Side-chain changes in a nanobody against a Coriobacteriia minor capsid protein

An arginine on one of the target's helices lay amid aromatic and acidic side chains of the starting nanobody. The target was a minor capsid protein from Coriobacteriia, possibly a single domain of it. All structures and effects on binding described here are a model's predictions, presumably reasonable guesses, and none was measured.

Target sequence: MSQPKITVDLKAIEAAYSPAALRKRQAAFAQRVGFDMRKHVPEDEGTLRDSMDVASDYENGQIIWDTPYAKRVYNADNVRTVKNVNAAPQWGEVAKAEKVDSWRTMAGKLCGIDGAGSMTIGEAE

Starting nanobody: QVQLVESGGGLVQAEGSLRLSCLVSGDLFSLFAVGWYRQAPGKQREFVARIYFDGETDYADSVRGRFTISKDNSKKTLYLQMGSLQPEDTAVYYCRLYAFPDYWGQGTQVTVSS

Co-folded model of the target and the binder:
């Protein structure tokens, strides 16, 4: 079964960017979103938080936590908050509720630096 | 061919200040997060501060309020302004570019005497 995977995607106008430039912006955006989500990942199991950097495919907009227990913790009713008071299950949805407007602003800045574009933020699969 | 070169370390008395710099070669500096880590003797490397392409910042709790991270994209230079330094801040400080793969500098020693 799949690990928790949250996909973010910049819908750039293809004529405005080379494929390489688009990949860089996608990776930078996914990295930024991933760090916002990471703030809510339980710290009691530090391997879970650290797996994001190793498992993610930022160039394809995929933010992934890959441990044997990641899916269970993501979908749990509760998580421990002893070491991270901001920890919550469904941490992708928690971060989205807090940050989606700022992410839209960031996407506009990324697209506006080198040309016009738009973005869509997708849910985890 | 990304290289990261830290500078600005040294010996400083407690309650003193120091500014670290990290010069980053290549074109990735302005797009990806960049940050500082430190490693004291006998300890694991720990996160200190990070700045994102949009200027937002994160700090470790142990340095929040005392350290300020910043960057200058035109100079491709990352900074760490360290204030109210204490002996427990003594460490080798490393800069990191959060690219794929990650790039690290070789470090600069900061020593805080009591």
């Amino acid at each position: 079964m799949s690990q928790p995977k949250i996909t973010v995607d910049l819908k750039a106008i293809e004529a405005a960017y080379s494929p390489a430039a688009l990949r860089k912006r996608q990776a930078a955006f996914a990295q930024r979103v991933g760090f916002d989500m990471r703030k809510h990942v339980p710290e009691d199991e530090g391997t879970l938080r650290d797996s994001m950097d190793v498992a993610s495919d930022y160039e394809n907009g995929q933010i992934i936590w890959d441990t044997p227990y990641a899916k269970r913790v993501y979908n749990a009713d509760n998580v421990r908050t002893v070491k991270n008071v901001n920890a919550a299950p469904q941490w992708g949805e928690v971060a989205k509720a807090e940050k989606v407007d700022s992410w839209r602003t960031m996407a506009g800045k990324l697209c506006g630096i080198d040309g016009a574009g738009s973005m869509t933020i997708g849910e985890a699969e | 061919q990304v290289q990261l070169v830290e500078s600005g370390g040294g010996l400083v008395q407690a309650e003193g200040s120091l500014r670290l710099s990290c010069l980053v070669s290549g074109d990735l500096f302005s797009l990806f997060a960049v940050g500082w880590y430190r490693q004291a003797p006998g300890k694991q490397r720990e996160f200190v501060a990070r700045i994102y392409f949009d200027g937002e910042t994160d700090y470790a709790d142990s340095v929040r309020g005392r350290f300020t991270i910043s960057k200058d994209n035109s100079k491709k230079t990352l900074y760490l302004q360290m204030g109210s330094l204490q002996p427990e801040d003594t460490a080798v400080y490393y800069c990191r570019l959060y690219a794929f793969p990650d790039y690290w500098g070789q470090g600069t020693q900061v020593t805080v005497s009591s």

Residues are numbered sequentially along each chain, not by an antibody scheme. Every mutation was made in the nanobody, and each variant was built on and compared with the baseline, the best design up to that point.

Variant 1. A33Q lengthened Ala33 in CDR1, whose backbone had hydrogen-bonded to the target's Gln31. Predicted binding was essentially unchanged, and the starting design remained the baseline. The glutamine bonded to the backbone of target Ala28, while the nanobody's Tyr98 traded its hydrogen bond to Gln31 for packing. Gains and losses may simply have balanced.

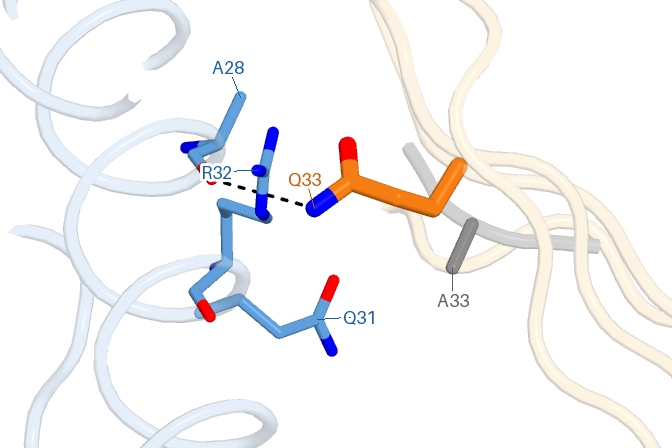
A33Q near target Ala28, Gln31 and Arg32, with the old side chain gray, the new one orange and target residues blue. These views use one predicted model apiece and draw its polar contacts as dashes; the text counts only contacts that most of the models share.

Variant 2. D58Q in CDR2 was combined with A99N and F100K in CDR3. Asp58 had formed a salt bridge with target Lys39, Ala99 had no lasting contact, and Phe100 had rested on target Ala27 and Tyr58. This variant was predicted to bind more tightly and became the baseline. Gln58 made no persistent contact and Asn99 only grazed target Gln31, but Lys100 hydrogen-bonded to the backbone of target Val54 and Ser56. A lysine amine suits exposed carbonyl oxygens, a plausible source of the gain, although no mutation was tested alone.

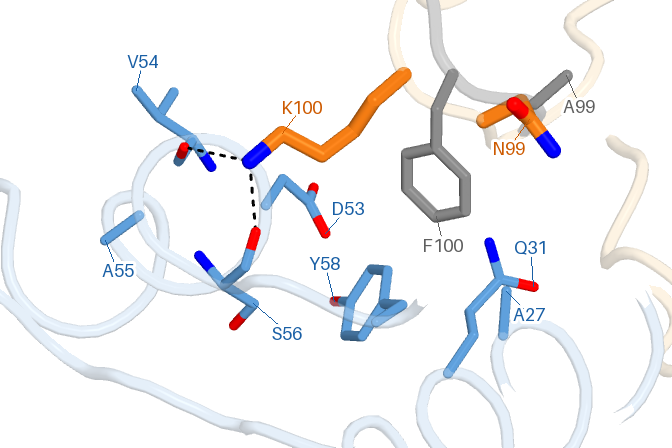
F100K and A99N, with target Ala27, Gln31, Val54, Ser56 and Tyr58.

Variant 3. F53K, Y98L and N99Y came together. Phe53 in CDR2 had lain against target Arg32, Met106 and Leu110, Tyr98 had contacted target Gln31 and Phe35, and Asn99 had brushed Gln31. Predicted binding was far weaker, and the baseline stood. No reliable pose emerged. A lysine between an arginine and hydrophobic side chains would be poorly matched, but the CDR3 mutations could also have contributed.

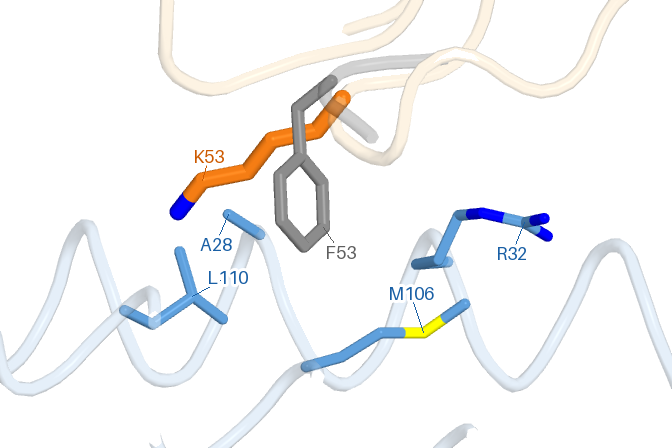
F53K laid onto the earlier design's pose, beside target Ala28, Arg32, Met106 and Leu110.

Variant 4. F32T removed a CDR1 ring that had covered the target's Ala27 and Ala28. The variant was expected to be a weaker binder and was dropped. Threonine scarcely reached target Gln31, and the nanobody shifted. Its Arg50 gained a salt bridge to target Asp53, but its Phe53 lost hold of target Met106. The shorter side chain probably gave CDR1 less support against the helix.

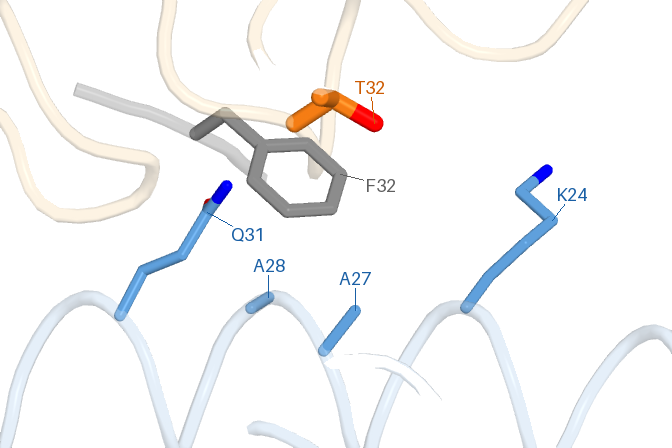
F32T, with target Lys24, Ala27, Ala28 and Gln31.

Variant 5. A33S and Y98R replaced two residues whose backbones had bonded to target Gln31; Tyr98 had also leaned on target Phe35. Predicted binding was improved, so both mutations entered the baseline. Ser33 touched Gln31 only lightly, while Arg98 lay against target Gln31 and Tyr58 and engaged target Asp53 through a salt bridge and a backbone hydrogen bond. The pose moved, bringing the nanobody's Leu31, Tyr52 and Phe53 onto target Arg25, Gln31 and Ala28, respectively. Either the charge pair or the new seating could have helped, and the two mutations could not be credited separately.

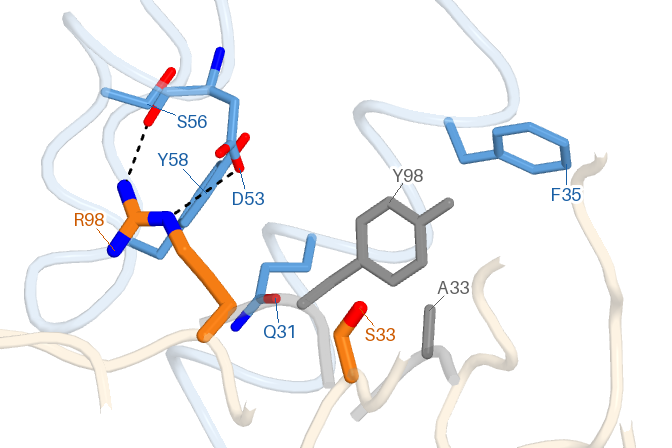
Y98R and A33S, with target Gln31, Phe35, Asp53, Ser56 and Tyr58.

Variant 6. F53G and R98L altered Phe53, which had nestled among target Ala28, Arg32, Met106 and Leu110, and Arg98, the partner of target Asp53, Gln31 and Tyr58. The pair was predicted to bind much more weakly and was not kept. The model could not place the nanobody with confidence. Glycine would leave the hydrophobic patch uncovered and leucine could not pair with an aspartate, but their shares of the loss were unknown.

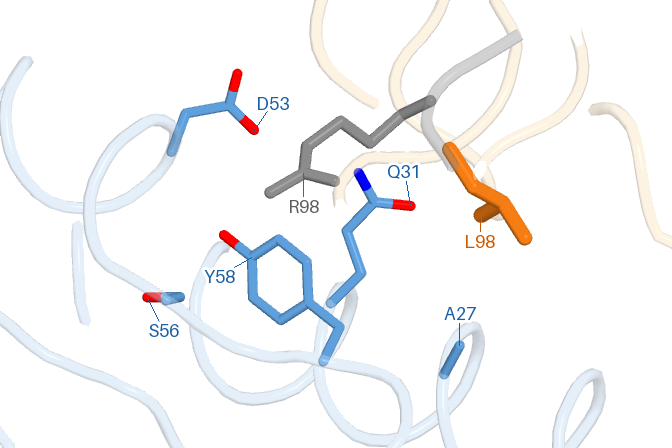
R98L, with target Ala27, Gln31, Asp53, Ser56 and Tyr58.

Variant 7. D27E, E56D and Q58H were introduced together. Asp27 in CDR1 had no stable target contact. In CDR2, Glu56 had packed and formed a salt bridge with target Arg32, and both it and Gln58 had by now settled against target Phe35. Predicted binding was sharply reduced, leaving the baseline as it was. No dependable pose was available to explain why. Aspartate keeps glutamate's charge but has less reach and packing surface, which may have mattered at position 56.

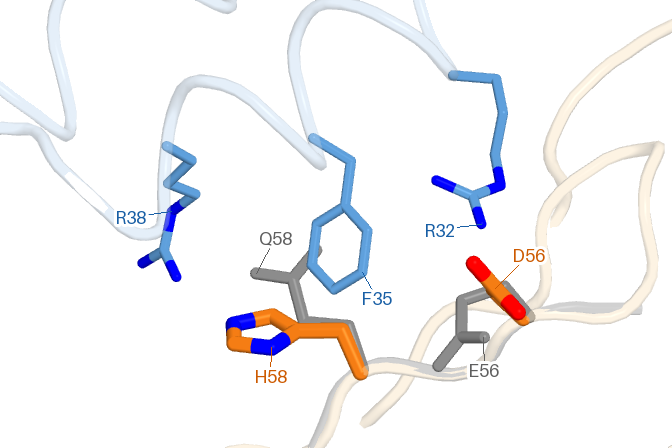
E56D and Q58H laid onto the earlier design's pose, near target Arg32, Phe35 and Arg38.

Variant 8. R98G removed the side chain that had packed against target Gln31 and Tyr58 and paired with target Asp53. The result was expected to be a stronger binder and became the baseline. Gly98 had no lasting contact, and several salt bridges elsewhere disappeared. However, the nanobody's Asn99 now bonded to the backbone of Asp53, its Leu31 reached target Ala28, and its framework Asp61 paired with target Arg49. Glycine's small size and flexibility may have let CDR3 settle better, outweighing the arginine's own contacts.

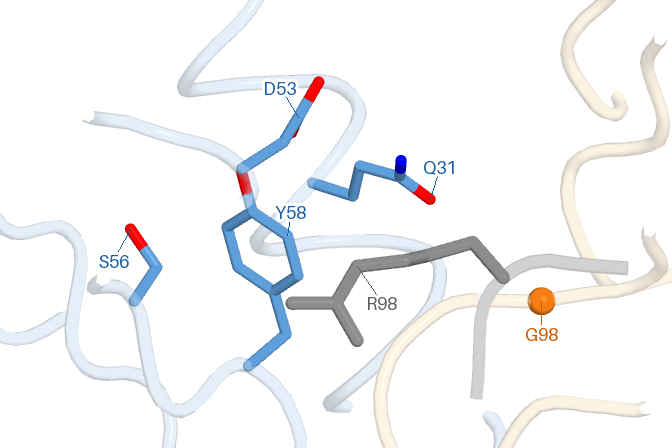
R98G, with target Gln31, Asp53, Ser56 and Tyr58.

Variant 9. Q58D and N99A restored two starting residues. Gln58 had rested on target Phe35, while Asn99 had bonded to the backbone of target Asp53 and lain against target Tyr58. Predicted binding was much weaker, and the baseline kept both amides. Asp58 still touched Phe35, but Ala99 made no regular contact, and the salt bridge from the nanobody's Arg50 to Asp53 was lost. A looser grip around Asp53 was a likely cause, though a negative charge beside the Phe35 ring might also have hurt.

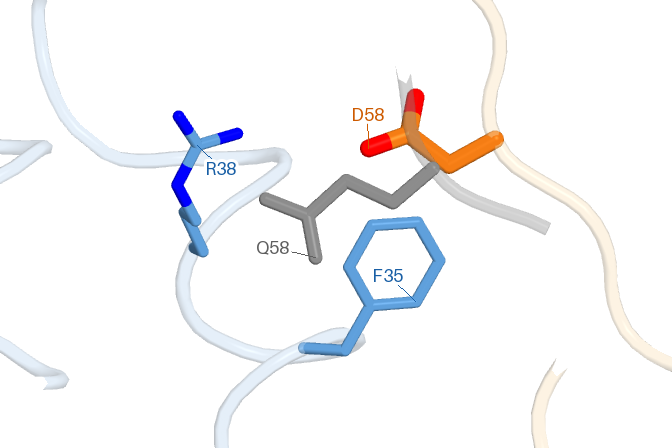
Q58D, with target Phe35 and Arg38.

Variant 10. F53M alone exchanged the ring lying among target Ala28, Arg32, Met106 and Leu110 for a flexible hydrophobic chain. The variant was predicted to bind far more weakly and was set aside. It gave no trustworthy pose. Hydrophobicity alone was apparently not enough: a flat, rigid ring may be needed to lie along the arginine while also covering the methionine and leucine.

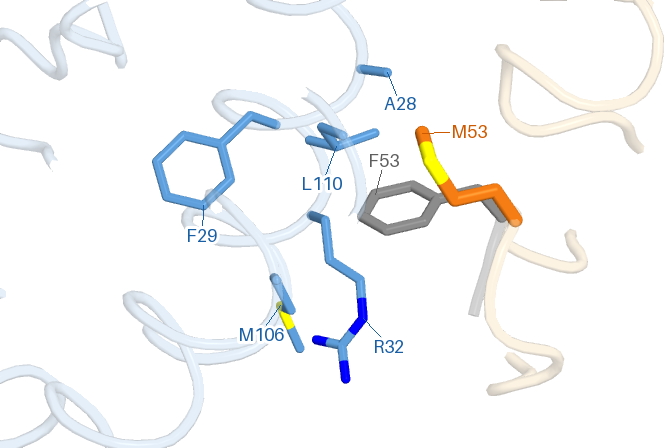
F53M laid onto the earlier design's pose, among target Ala28, Phe29, Arg32, Met106 and Leu110.

Variant 11. L28M and S33R changed CDR1, where Leu28 had touched target Lys24 and Ser33 now hydrogen-bonded to target Gln31. Predicted binding was reduced, so neither was carried forward. Met28 kept the Lys24 contact and Arg33 formed a salt bridge with target Asp53, but the nanobody's Asn99 lost its bond to that residue, and its Asp61 parted from target Arg49. The arginine may have displaced useful contacts, although the methionine's effect was not isolated.

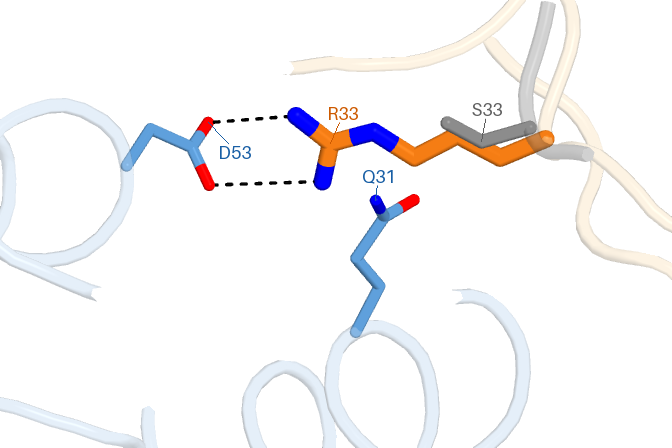
S33R, with target Gln31 and Asp53.

Variant 12. L28M was joined by F32Y and P101I. Leu28 and Phe32 had both lain against target Lys24, and Pro101 in CDR3 had skimmed target Glu59. This combination was expected to be a weaker binder, and the baseline was retained. Met28 and Tyr32 still met Lys24, while Ile101 had no steady partner. The nanobody's Glu56 regained its salt bridge to target Arg32 as its Asp61 lost the one to target Arg49. These changes did not clearly explain the outcome.

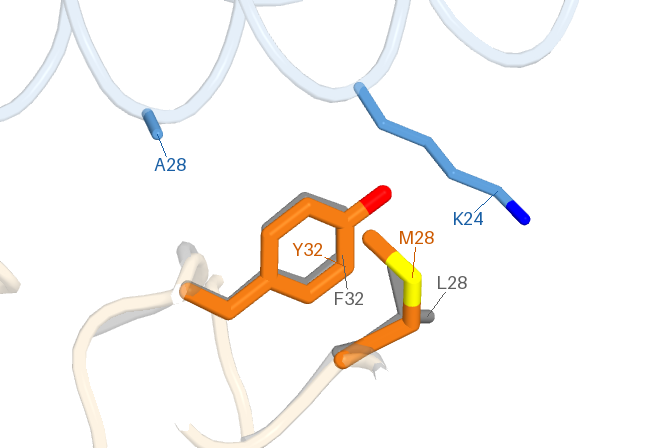
F32Y and L28M, with target Lys24 and Ala28.

Variant 13. R50N replaced the CDR2 arginine that had formed a salt bridge with target Asp53. Predicted binding fell steeply, and Arg50 stayed in the baseline. The asparagine made no lasting target contact, and the link from the nanobody's Asp61 to target Arg49 also went. Since this was a single mutation, it suggested that the position needed arginine's reach and positive charge.

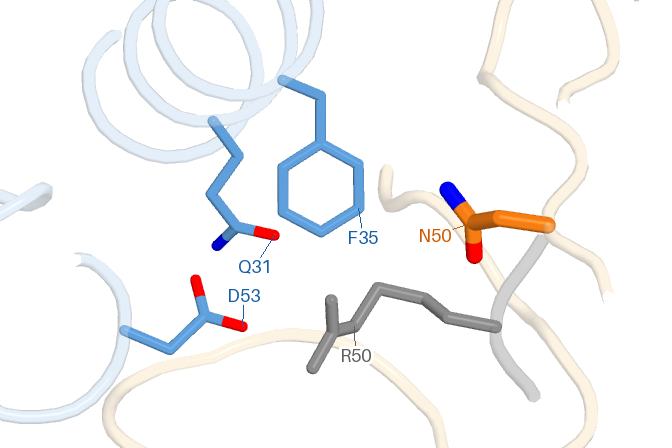
R50N, with target Gln31, Phe35 and Asp53.

Variant 14. F53E put an acid in place of the ring contacting target Ala28, Arg32, Met106 and Leu110. The variant was expected to be a far weaker binder and was discarded. Its pose could not be assigned with confidence. Glutamate might in principle pair with Arg32, but it would set a charge against hydrophobic side chains and, like methionine, lacks a flat aromatic face.

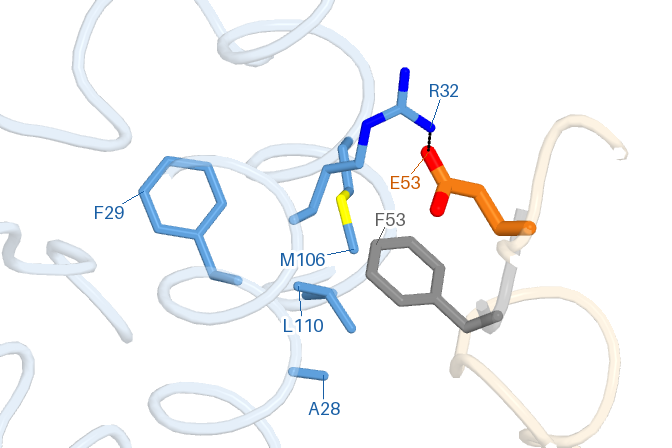
F53E, with target Ala28, Phe29, Arg32, Met106 and Leu110.

Variant 15. S33I and P101D replaced the serine bonded to target Gln31 and the proline at the edge of target Glu59. Predicted binding was greatly reduced, and the baseline did not change. Ile33 packed against Gln31 without the hydrogen bond, and Asp101 brought a negative charge close to Glu59. The nanobody's Leu28 and Leu31 also came away from target Lys24. Charge repulsion and a branched side chain unsettling CDR1 were both possible causes.

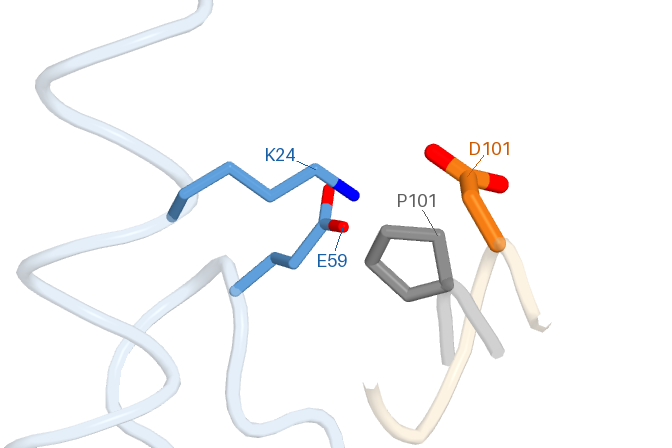
P101D, with target Lys24 and Glu59.

Variant 16. S33D, Y52R and T57G were combined. Ser33 had bonded to target Gln31, Tyr52 in CDR2 had spanned target Gln31, Arg32 and Phe35, and Thr57 had just reached Phe35. The nanobody was predicted to bind much more weakly, and none of the mutations was kept. No convincing pose was found. Swapping an aromatic ring for a positive charge next to Arg32 was a plausible cause, but the other mutations could not be excluded.

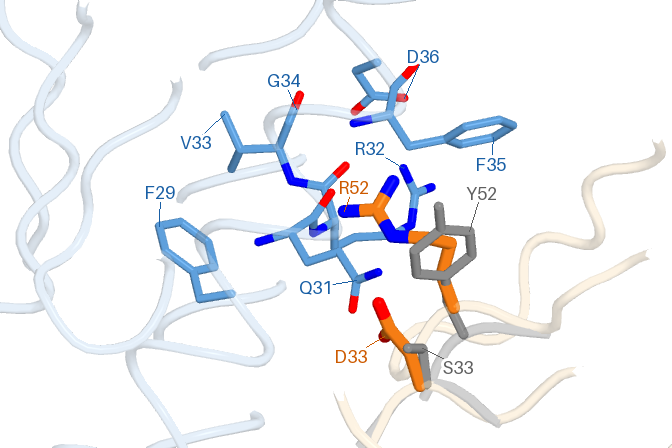
Y52R and S33D laid onto the earlier design's pose, near target Gln31, Arg32, Phe35 and Asp36.

The best design overall was variant 8, which differed from the start by A33S, D58Q, Y98G, A99N and F100K. It was predicted to bind far more tightly than the starting nanobody, with a confidently modelled interface.

Final nanobody: QVQLVESGGGLVQAEGSLRLSCLVSGDLFSLFSVGWYRQAPGKQREFVARIYFDGETQYADSVRGRFTISKDNSKKTLYLQMGSLQPEDTAVYYCRLGNKPDYWGQGTQVTVSS

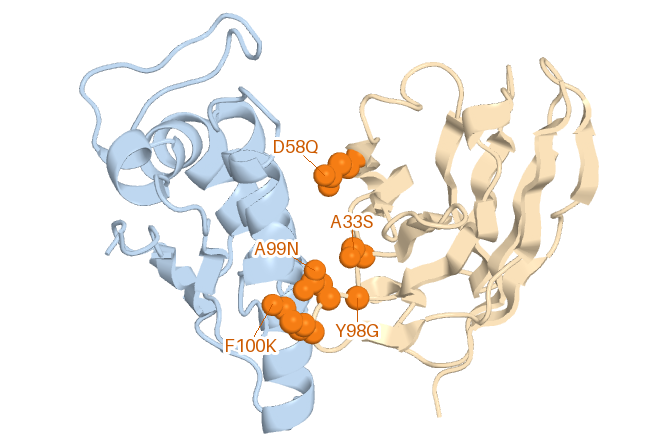
The whole final complex, with the target pale blue, the nanobody pale orange and the side chains that differ from the start as orange spheres.

For this target, the predictions favored an aromatic CDR2. The clearest case was the nanobody's Phe53 against target Arg32, Met106 and Leu110, with Tyr52 nearby on target Gln31 and Phe35. The nanobody's Asp54 and Glu56 flanked Arg32, and its Gln58 rested on Phe35. Its Arg50 supplied a long, positive partner for target Asp53. In CDR1, the hydrophobic Leu28, Leu31 and Phe32 covered the helix around target Lys24, and Ser33 offered a small polar partner for target Gln31. In CDR3, the favored arrangement was glycine at position 98, followed by Asn99 and Lys100 bonding to the target's backbone at Asp53, Val54 and Ser56.

The predictions argued against losing the ring at nanobody position 53, replacing Arg50 with a short neutral residue, or shrinking Phe32. Less certainly, because they came with other mutations, they disfavored charged or branched residues at position 33, arginine at 52 and an acid at 101. A salt bridge was no guarantee of stronger predicted binding, since its value appeared to depend on how the neighboring residues could settle.